The target is a ketosteroid isomerase-like protein from Actinomycetota.

Target sequence: MASMNDNIKTVEAIYDAFGRADVGFIVDQLTDDVDWSSVSELPIAPWHGARHGTAEVQTFFQQLAETITVTEFTPLSFASNDTDVMTIVRFSSTSIRTGKSGTMELHHWWRFRDGKVYHYRGTEDTALAAQLLTD

Starting minibinder sequence: QSGYPEDLEKLSFEQLKNILKMSGLIPPELIDNASEEKLKELRKIYVAKVEDGVDIEETTKRYKEVLES

This is the structural model for those sequences.
């Protein structure tokens, strides 16, 4: 039923909802047992690490918003296969605590089951994140 | 070092609005339409959550009481 085009449209809608802070819409696109991670081996930022299920994913968005202000979020490229959408996003932010700003390219891996996201991995420039979050 | 400002009373209203909207607890339009007086009260409630550990259910109830008053 879901096609590669439909899954790309879902990711675009998720990104649009992120831009308007509609976390409820985003969570509605996820499976109840979603496996969600912003990947970092070190505790660089509060939004890093693995989360299971939609309630824990809500904490990802809250922790992100409590830590940084997003000043740009521009999807640059989309690729997909039957079940996956891979994206590159230009992301600029300012640390609320330190006032430092930076821009990076994010890489997102969205995996779909029956039109819903069951698996998300985001990777980012964790060295830049560390620089922005520390004095 | 946490991601929180050291003095949460210094959060701007724009920063506060984004934090509250991204919590997923309250419809974003209620936050966007809130008066400055309501935003001051919401900030006090947010600070109590962070500093005093008031739980999510109580915090959400207090937010709604301010926004619906």
């Amino acid at each position: 039923m879901a096609s590669m085009n439909d899954n790309i449209k879902t990711v675009e809608a998720i990104y649009d909802a992120f831009g308007r802070a509609d976390v409820g819409f985003i969570v509605d696109q996820l499976t109840d047992d979603v496996d969600w991670s912003s990947v970092s081996e070190l505790p660089i930022a509060p939004w890093h690490g693995a989360r299971h299920g939609t309630a824990e994913v809500q904490t990802f968005f809250q922790q992100l918003a409590e830590t940084i202000t997003v000043t740009e979020f521009t999807p640059l490229s989309f690729a997909s296969n039957d079940t996956d959408v891979m994206t590159i996003v230009r992301f600029s932010s300012t640390s609320i605590r330190t006032g430092k700003s930076g821009t990076m390219e994010l890489h997102h891996w969205w995996r779909f089951r029956d039109g819903k996201v069951y698996h998300y991995r985001g990777t980012e420039d964790t060295a830049l994140a560390a620089q922005l979050l520390t004095d | 070092q946490s991601g929180y400002p050291e003095d949460l009373e210094k959060l701007s209203f724009e920063q506060l609005k984004n934090i509250l909207k991204m919590s997923g607890l309250i419809p974003p339009e209620l936050i966007d339409n809130a008066s400055e007086e309501k935003l001051k009260e919401l900030r006090k409630i947010y600070v109590a959550k962070v500093e005093d550990g008031v739980d999510i259910e109580e915090t959400t109830k207090r937010y709604k009481e301010v926004l619906e008053s």

All structures and binding effects described here are computed, and none has been tested in an experiment.

## Mutant 1

With Gly3Phe/Pro5Phe/Gln15Arg in the binder, predicted affinity is much lower than for the starting design. Pro5, in the N-terminal loop, originally rests against target Ile96, while Gly3 and Gln15 only graze the target. The mutant has no reliable bound position, so the responsible replacement is unclear.

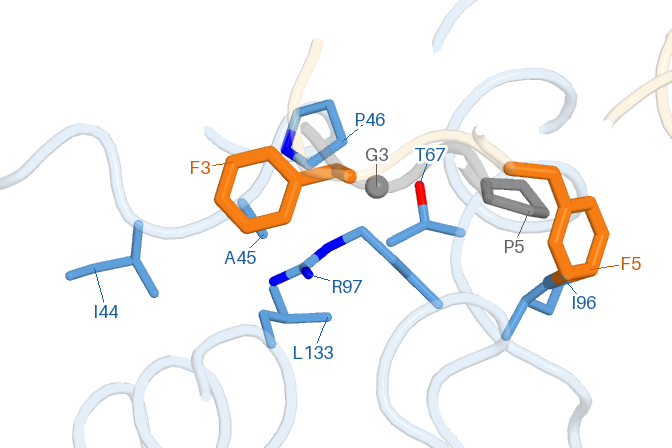
Gly3Phe and Pro5Phe near target Pro46, Ile96 and Arg97, with old side chains gray, new ones orange and target residues blue. Dashes in these pictures mark polar contacts in a single prediction; the text follows the consensus of the predictions, so the two can differ.

## Mutant 2

Tyr4Lys/Leu11Ile is predicted to impair binding. The binder's Tyr4 lies against target Glu66 and hydrogen-bonds to it, while nearby Leu11 just brushes target Ile96. Lysine could in principle pair with glutamate, but no convincing complex forms, suggesting that charge may not substitute for the ring.

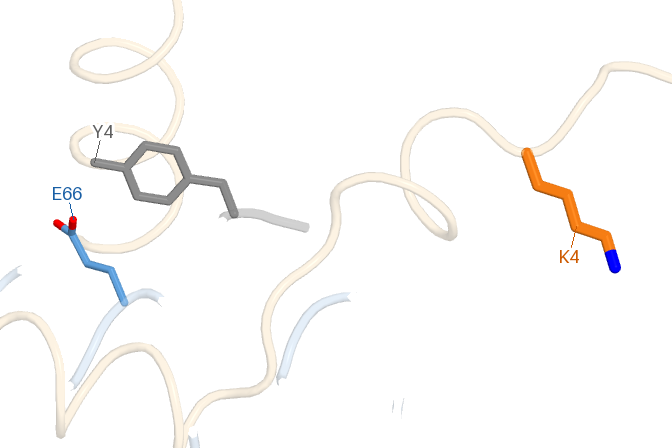
Tyr4Lys beside target Glu66, overlaid on the earlier pose.

## Mutant 3

The modelled interaction gets weaker with Gln1Val/Tyr46Leu. Gln1 hardly reaches the target, but Tyr46, in the binder's third helix, is another tyrosine that packs and hydrogen-bonds with target Glu66. Leucine cannot make that bond, a plausible cause, although the mutant's placement is too uncertain to tell.

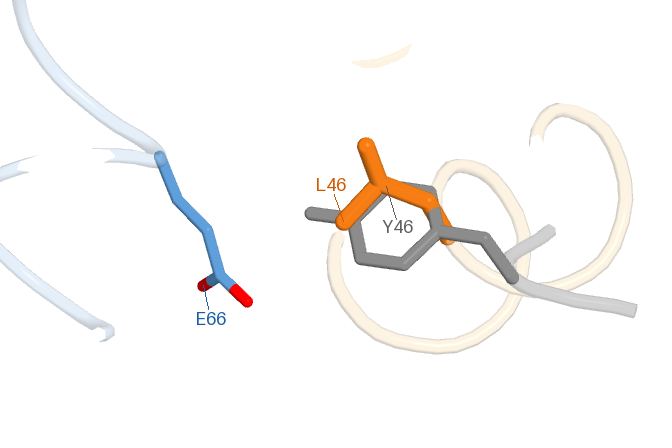
Tyr46Leu beside target Glu66.

## Mutant 4

Gly3Glu/Ile19Met/Lys21Tyr sharply reduces predicted binding, so the starting design remains the running best. In the binder's first helix, Ile19 contacts target Glu66 and Lys21 contacts target Ala21. Reshaping both may spoil the helix's fit, and Glu3 adds negative charge near Glu66, but no dependable pose is available to distinguish these explanations.

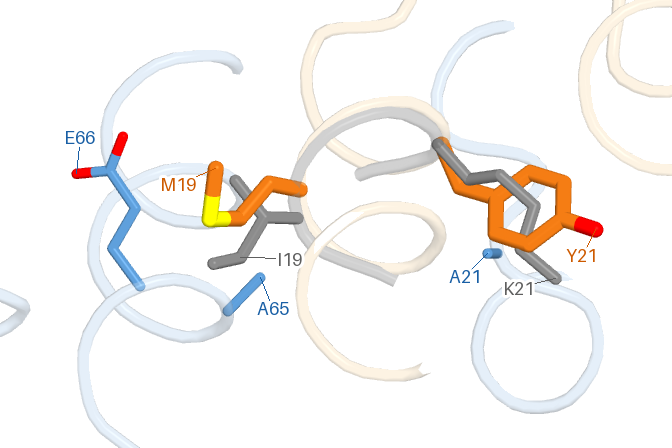
Ile19Met and Lys21Tyr near target Ala21, Ala65 and Glu66, overlaid on the earlier pose.

## Mutant 5

Leu11Met/Ile56Arg is predicted to boost binding and becomes the running best. Ile56, in the binder's fourth helix, has no lasting target contact, whereas the longer, polar arginine hydrogen-bonds to target Gln58. Met11 makes no consistent contact.

Binder Met22 and Gly24 also gain backbone hydrogen bonds to target Gln62 and Gln58, respectively, and binder Ser23 settles against Gln62. Binder Ser2 and Pro5 lose their hold on target Arg97 and Ile96. The new polar contacts probably outweigh these losses, though neither replacement is tested alone.

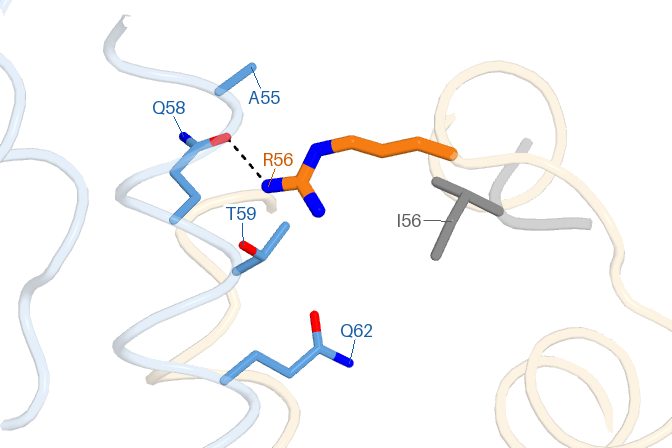
Ile56Arg near target Gln58, Thr59 and Gln62.

## Mutant 6

Predicted affinity is far lower for Asn18Gln/Met22Asn. Binder Asn18 is peripheral, but Met22, in the same helix, nestles among target Phe18, Ala21, Val23, Phe61 and Ala65. Short, polar asparagine is a poor match for this hydrophobic pocket, which may be why the mutant finds no clear binding position.

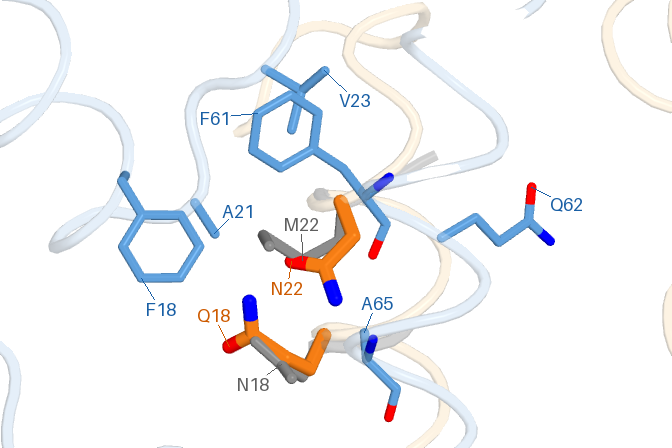
Asn18Gln and Met22Asn near target Phe18, Ala21, Val23 and Phe61, overlaid on the earlier pose.

## Mutant 7

Tyr46Ser on its own is predicted to diminish binding. Serine keeps a hydroxyl but appears too short to deliver it to target Glu66, and both the hydrogen bond and the packing disappear. Binder Gly24 also loses its bond to target Gln58.

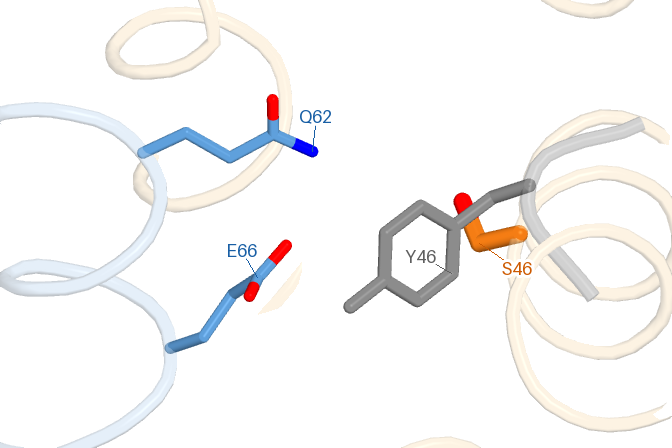
Tyr46Ser near target Gln62 and Glu66.

## Mutant 8

Predicted binding is also reduced by Tyr46Trp. Tryptophan is aromatic and can donate a hydrogen bond, yet it only skims target Glu66, and binder Ile19 loses contact with target Ala65. Together with leucine and serine, this suggests that the site needs tyrosine's particular combination of ring shape and hydroxyl position.

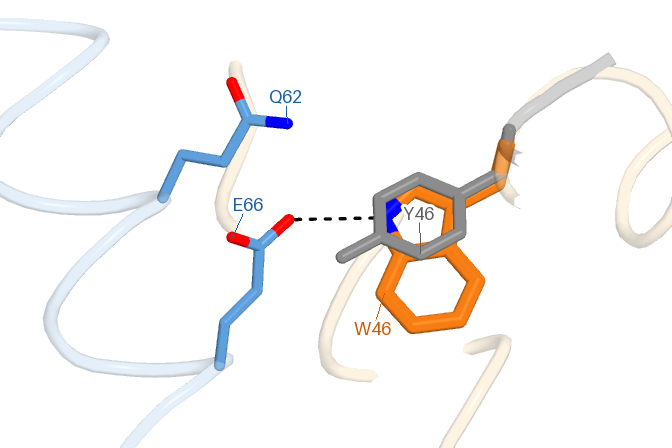
Tyr46Trp near target Gln62 and Glu66.

## Mutant 9

With Gly3Phe alone, predicted affinity is higher, and the replacement joins the running best. Where glycine offers no side chain, the ring lies against Ala45 and Pro46 in a target loop, a suitably nonpolar surface. Binder Ser2 regains its backbone hydrogen bond to target Arg97, and Pro5 returns to target Ile96.

Mutant 1 also carried Gly3Phe, so its poor result probably reflects the accompanying replacements or the different background.

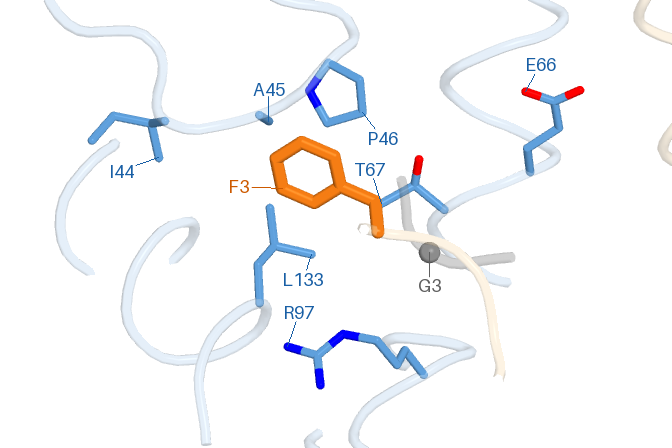
Gly3Phe beside target Ala45 and Pro46.

## Mutant 10

Phe3Ile/Gly24Val/Arg56Ser weakens the modelled interaction. The smaller Ile3 keeps target Pro46 but lets go of Ala45, and neither Val24 nor Ser56 retains its predecessor's hydrogen bond to target Gln58. Binder Met22 loses its backbone bond to target Gln62 too. New packing of binder Leu25 against target Val23 and Gln58 apparently does not compensate.

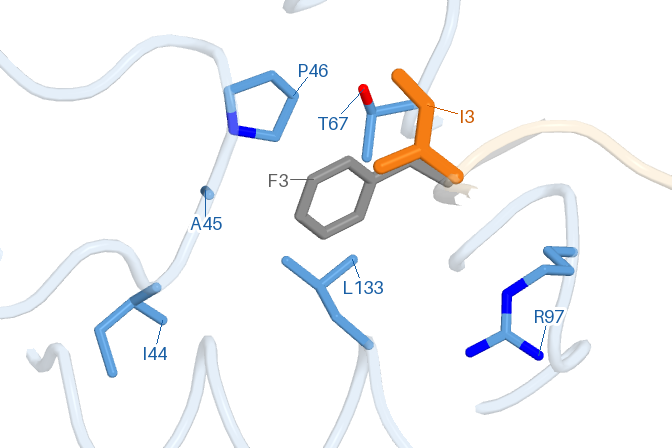
Phe3Ile beside target Ala45 and Pro46.

## Mutant 11

Phe3Lys/Tyr4Phe/Met22Lys is predicted to impair binding severely, and the model cannot place the binder with confidence. It removes the ring that covers target Ala45 and Pro46, deletes a hydroxyl that bonds to target Glu66, and puts a charge where methionine fills the hydrophobic pocket. Any of these could contribute.

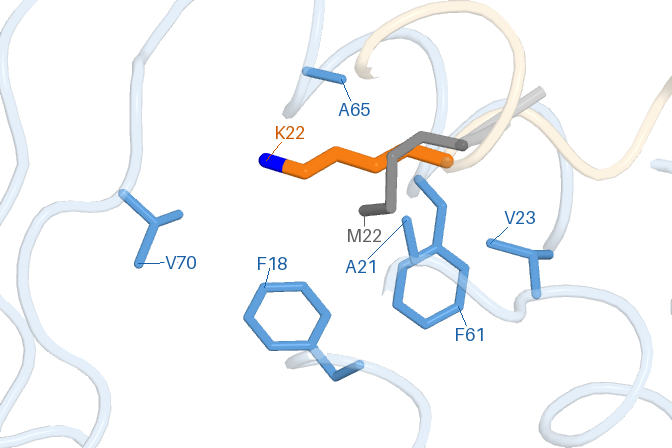
Met22Lys near target Phe18, Val23 and Phe61, overlaid on the earlier pose.

## Mutant 12

For Pro5Gln/Met22Tyr/Arg56Ile, predicted affinity is much lower. Tyr22 hydrogen-bonds to the backbone of target Phe18 and touches Phe18, Ala21 and Ala65, but loses methionine's contacts with Phe61 and Gln62. The rigid ring may fit the pocket less well than a flexible chain.

Gln5 only grazes target Ile96, and Ile56 gives up the bond to target Gln58. Binder Tyr4 loses its bond to target Glu66, and Ile19 slips off target Ala65. With so many losses, against a new contact between binder Phe3 and target Leu133, no single cause stands out.

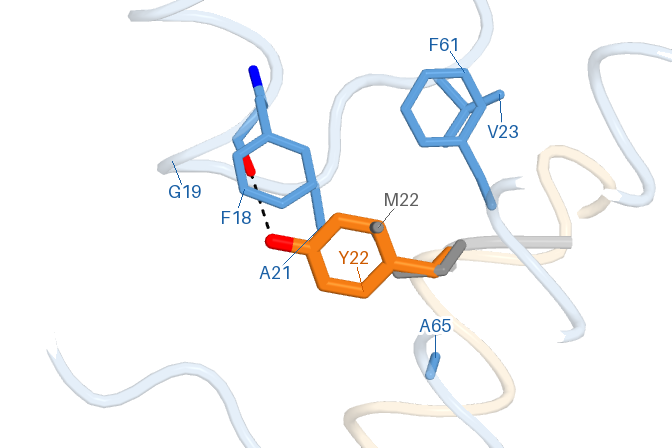
Met22Tyr near target Phe18, Ala21, Phe61 and Ala65.

## Mutant 13

The single replacement Gly24Phe greatly reduces predicted binding and leaves no credible pose. Gly24 sits in the loop just after the binder's first helix, where its backbone hydrogen-bonds to target Gln58. Valine also lost this bond in mutant 10, so the loop may need glycine's small size or its freedom to adopt unusual backbone angles.

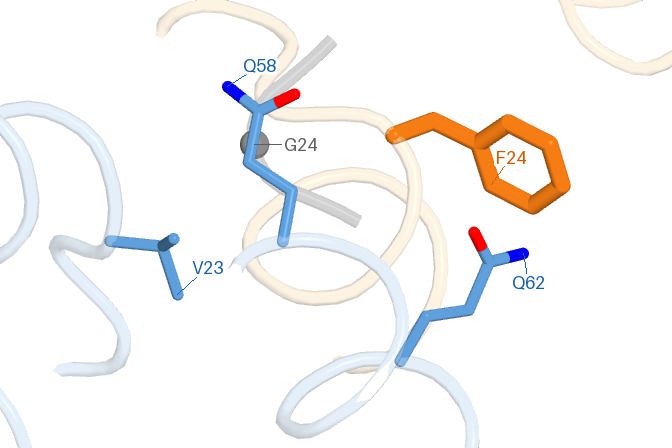
Gly24Phe near target Val23, Gln58 and Gln62, overlaid on the earlier pose.

## Mutant 14

The modelled interaction gets far weaker with Met22Gln/Ser23Pro/Lys49His. Glutamine brings a polar group to the hydrophobic pocket, proline may distort the helix end where Ser23 meets target Gln62, and histidine is unlikely to keep the salt bridge from Lys49 to target Glu66. These remain inferences, since the complex has no well-defined arrangement.

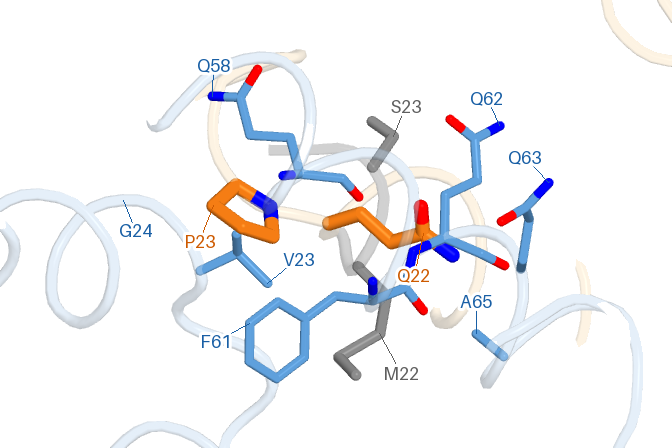
Met22Gln and Ser23Pro near target Val23, Phe61 and Gln62, overlaid on the earlier pose.

## Mutant 15

Phe3Tyr/Leu25Val/Lys49Asn is predicted to improve binding, and all three replacements pass into the running best. Tyr3 keeps the ring against target Ala45 and Pro46 and adds a hydrogen bond to the backbone of target Pro43. Val25, like leucine before it, scarcely meets target Gln58.

Asn49, in the third helix, loses the salt bridge to target Glu66, so that pairing appears dispensable here. The added hydroxyl is the likeliest source of the gain, though it is not tested separately.

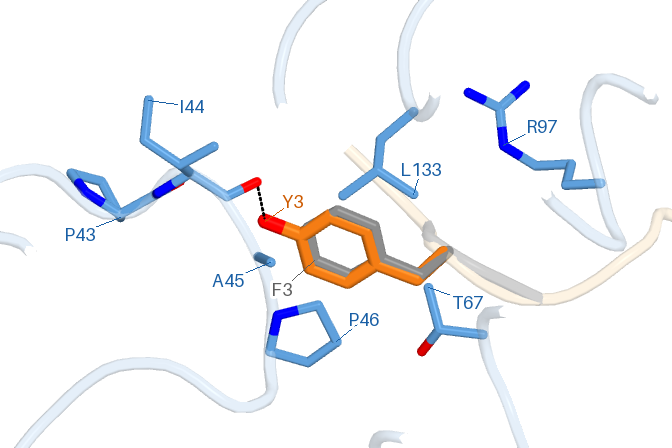
Phe3Tyr beside target Pro43, Ala45 and Pro46.

## Mutant 16

In this new background, Gly24Phe again makes predicted affinity far lower. No trustworthy pose emerges, which reinforces the idea that the binder loop has little room for bulk where it bonds to target Gln58.

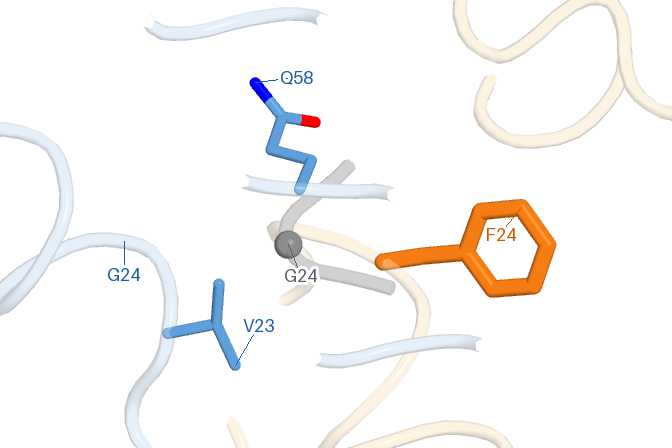
Gly24Phe near target Val23, Gly24 and Gln58.

## Mutant 17

Gln15Arg/Asn18Phe/Val50Tyr is predicted to diminish binding. In the first helix, Arg15 keeps glutamine's contact with target Ile96 and adds hydrogen bonds to the backbone of target Ala65 and Glu66. Phe18 packs against target Ala21 and Ala65, which asparagine only brushes, while Tyr50 just reaches target Glu66.

Binder Tyr3, however, loses its bond to target Pro43 and its contact with Ala45. The new contacts may come at the expense of this anchor, a reminder that adding contacts need not help.

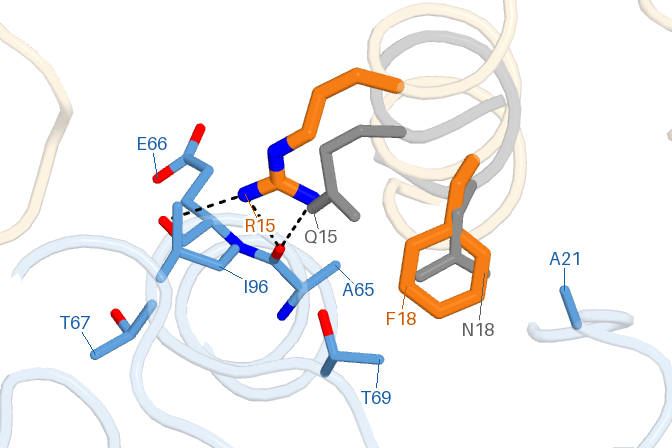
Gln15Arg and Asn18Phe near target Ala21, Ala65, Glu66 and Ile96.

## The final design

Mutant 15 is the best overall, carrying Gly3Tyr/Leu11Met/Leu25Val/Lys49Asn/Ile56Arg relative to the start. Its predicted affinity is much higher than the starting design's, and its interface is modelled with confidence.

Final sequence: QSYYPEDLEKMSFEQLKNILKMSGVIPPELIDNASEEKLKELRKIYVANVEDGVDREETTKRYKEVLES

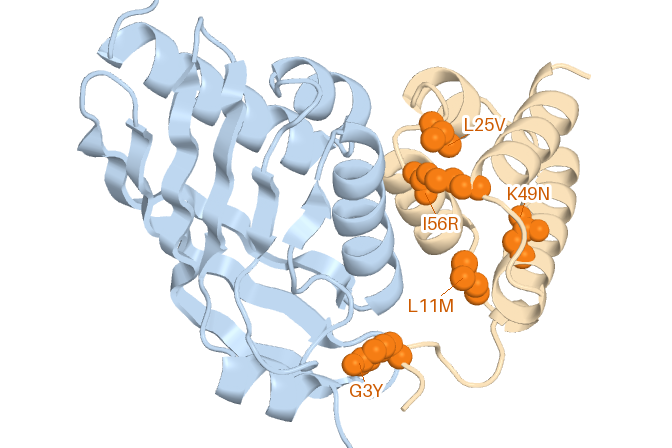
The final complex, with the target pale blue, the binder pale orange and side chains that differ from the start as orange spheres.

## What this target wants

The predictions favor a flexible, nonpolar side chain at binder position 22, where methionine fills the pocket formed by target Phe18, Ala21, Val23, Phe61 and Ala65. Every mutant with asparagine, glutamine, lysine or tyrosine there fares far worse, though each carries other replacements too.

Around target Glu66, they favor tyrosines at binder positions 4 and 46, each providing both packing and a hydrogen bond, with Ile19 alongside. The evidence is firmest for Tyr46, whereas the Lys49 salt bridge can be spared. Binder position 3 benefits from an aromatic ring against target Ala45 and Pro46, with tyrosine also reaching the Pro43 backbone, while binder Pro5 and Gln15 cover target Ile96.

Near target Gln58 and Gln62, the models favor glycine at binder position 24 and a long hydrogen-bond donor at 56, where arginine bonds to Gln58 in earlier designs and to Gln62 in the final one. They argue against bulk at position 24, polar groups in the methionine pocket, and extra contacts that unseat an existing anchor.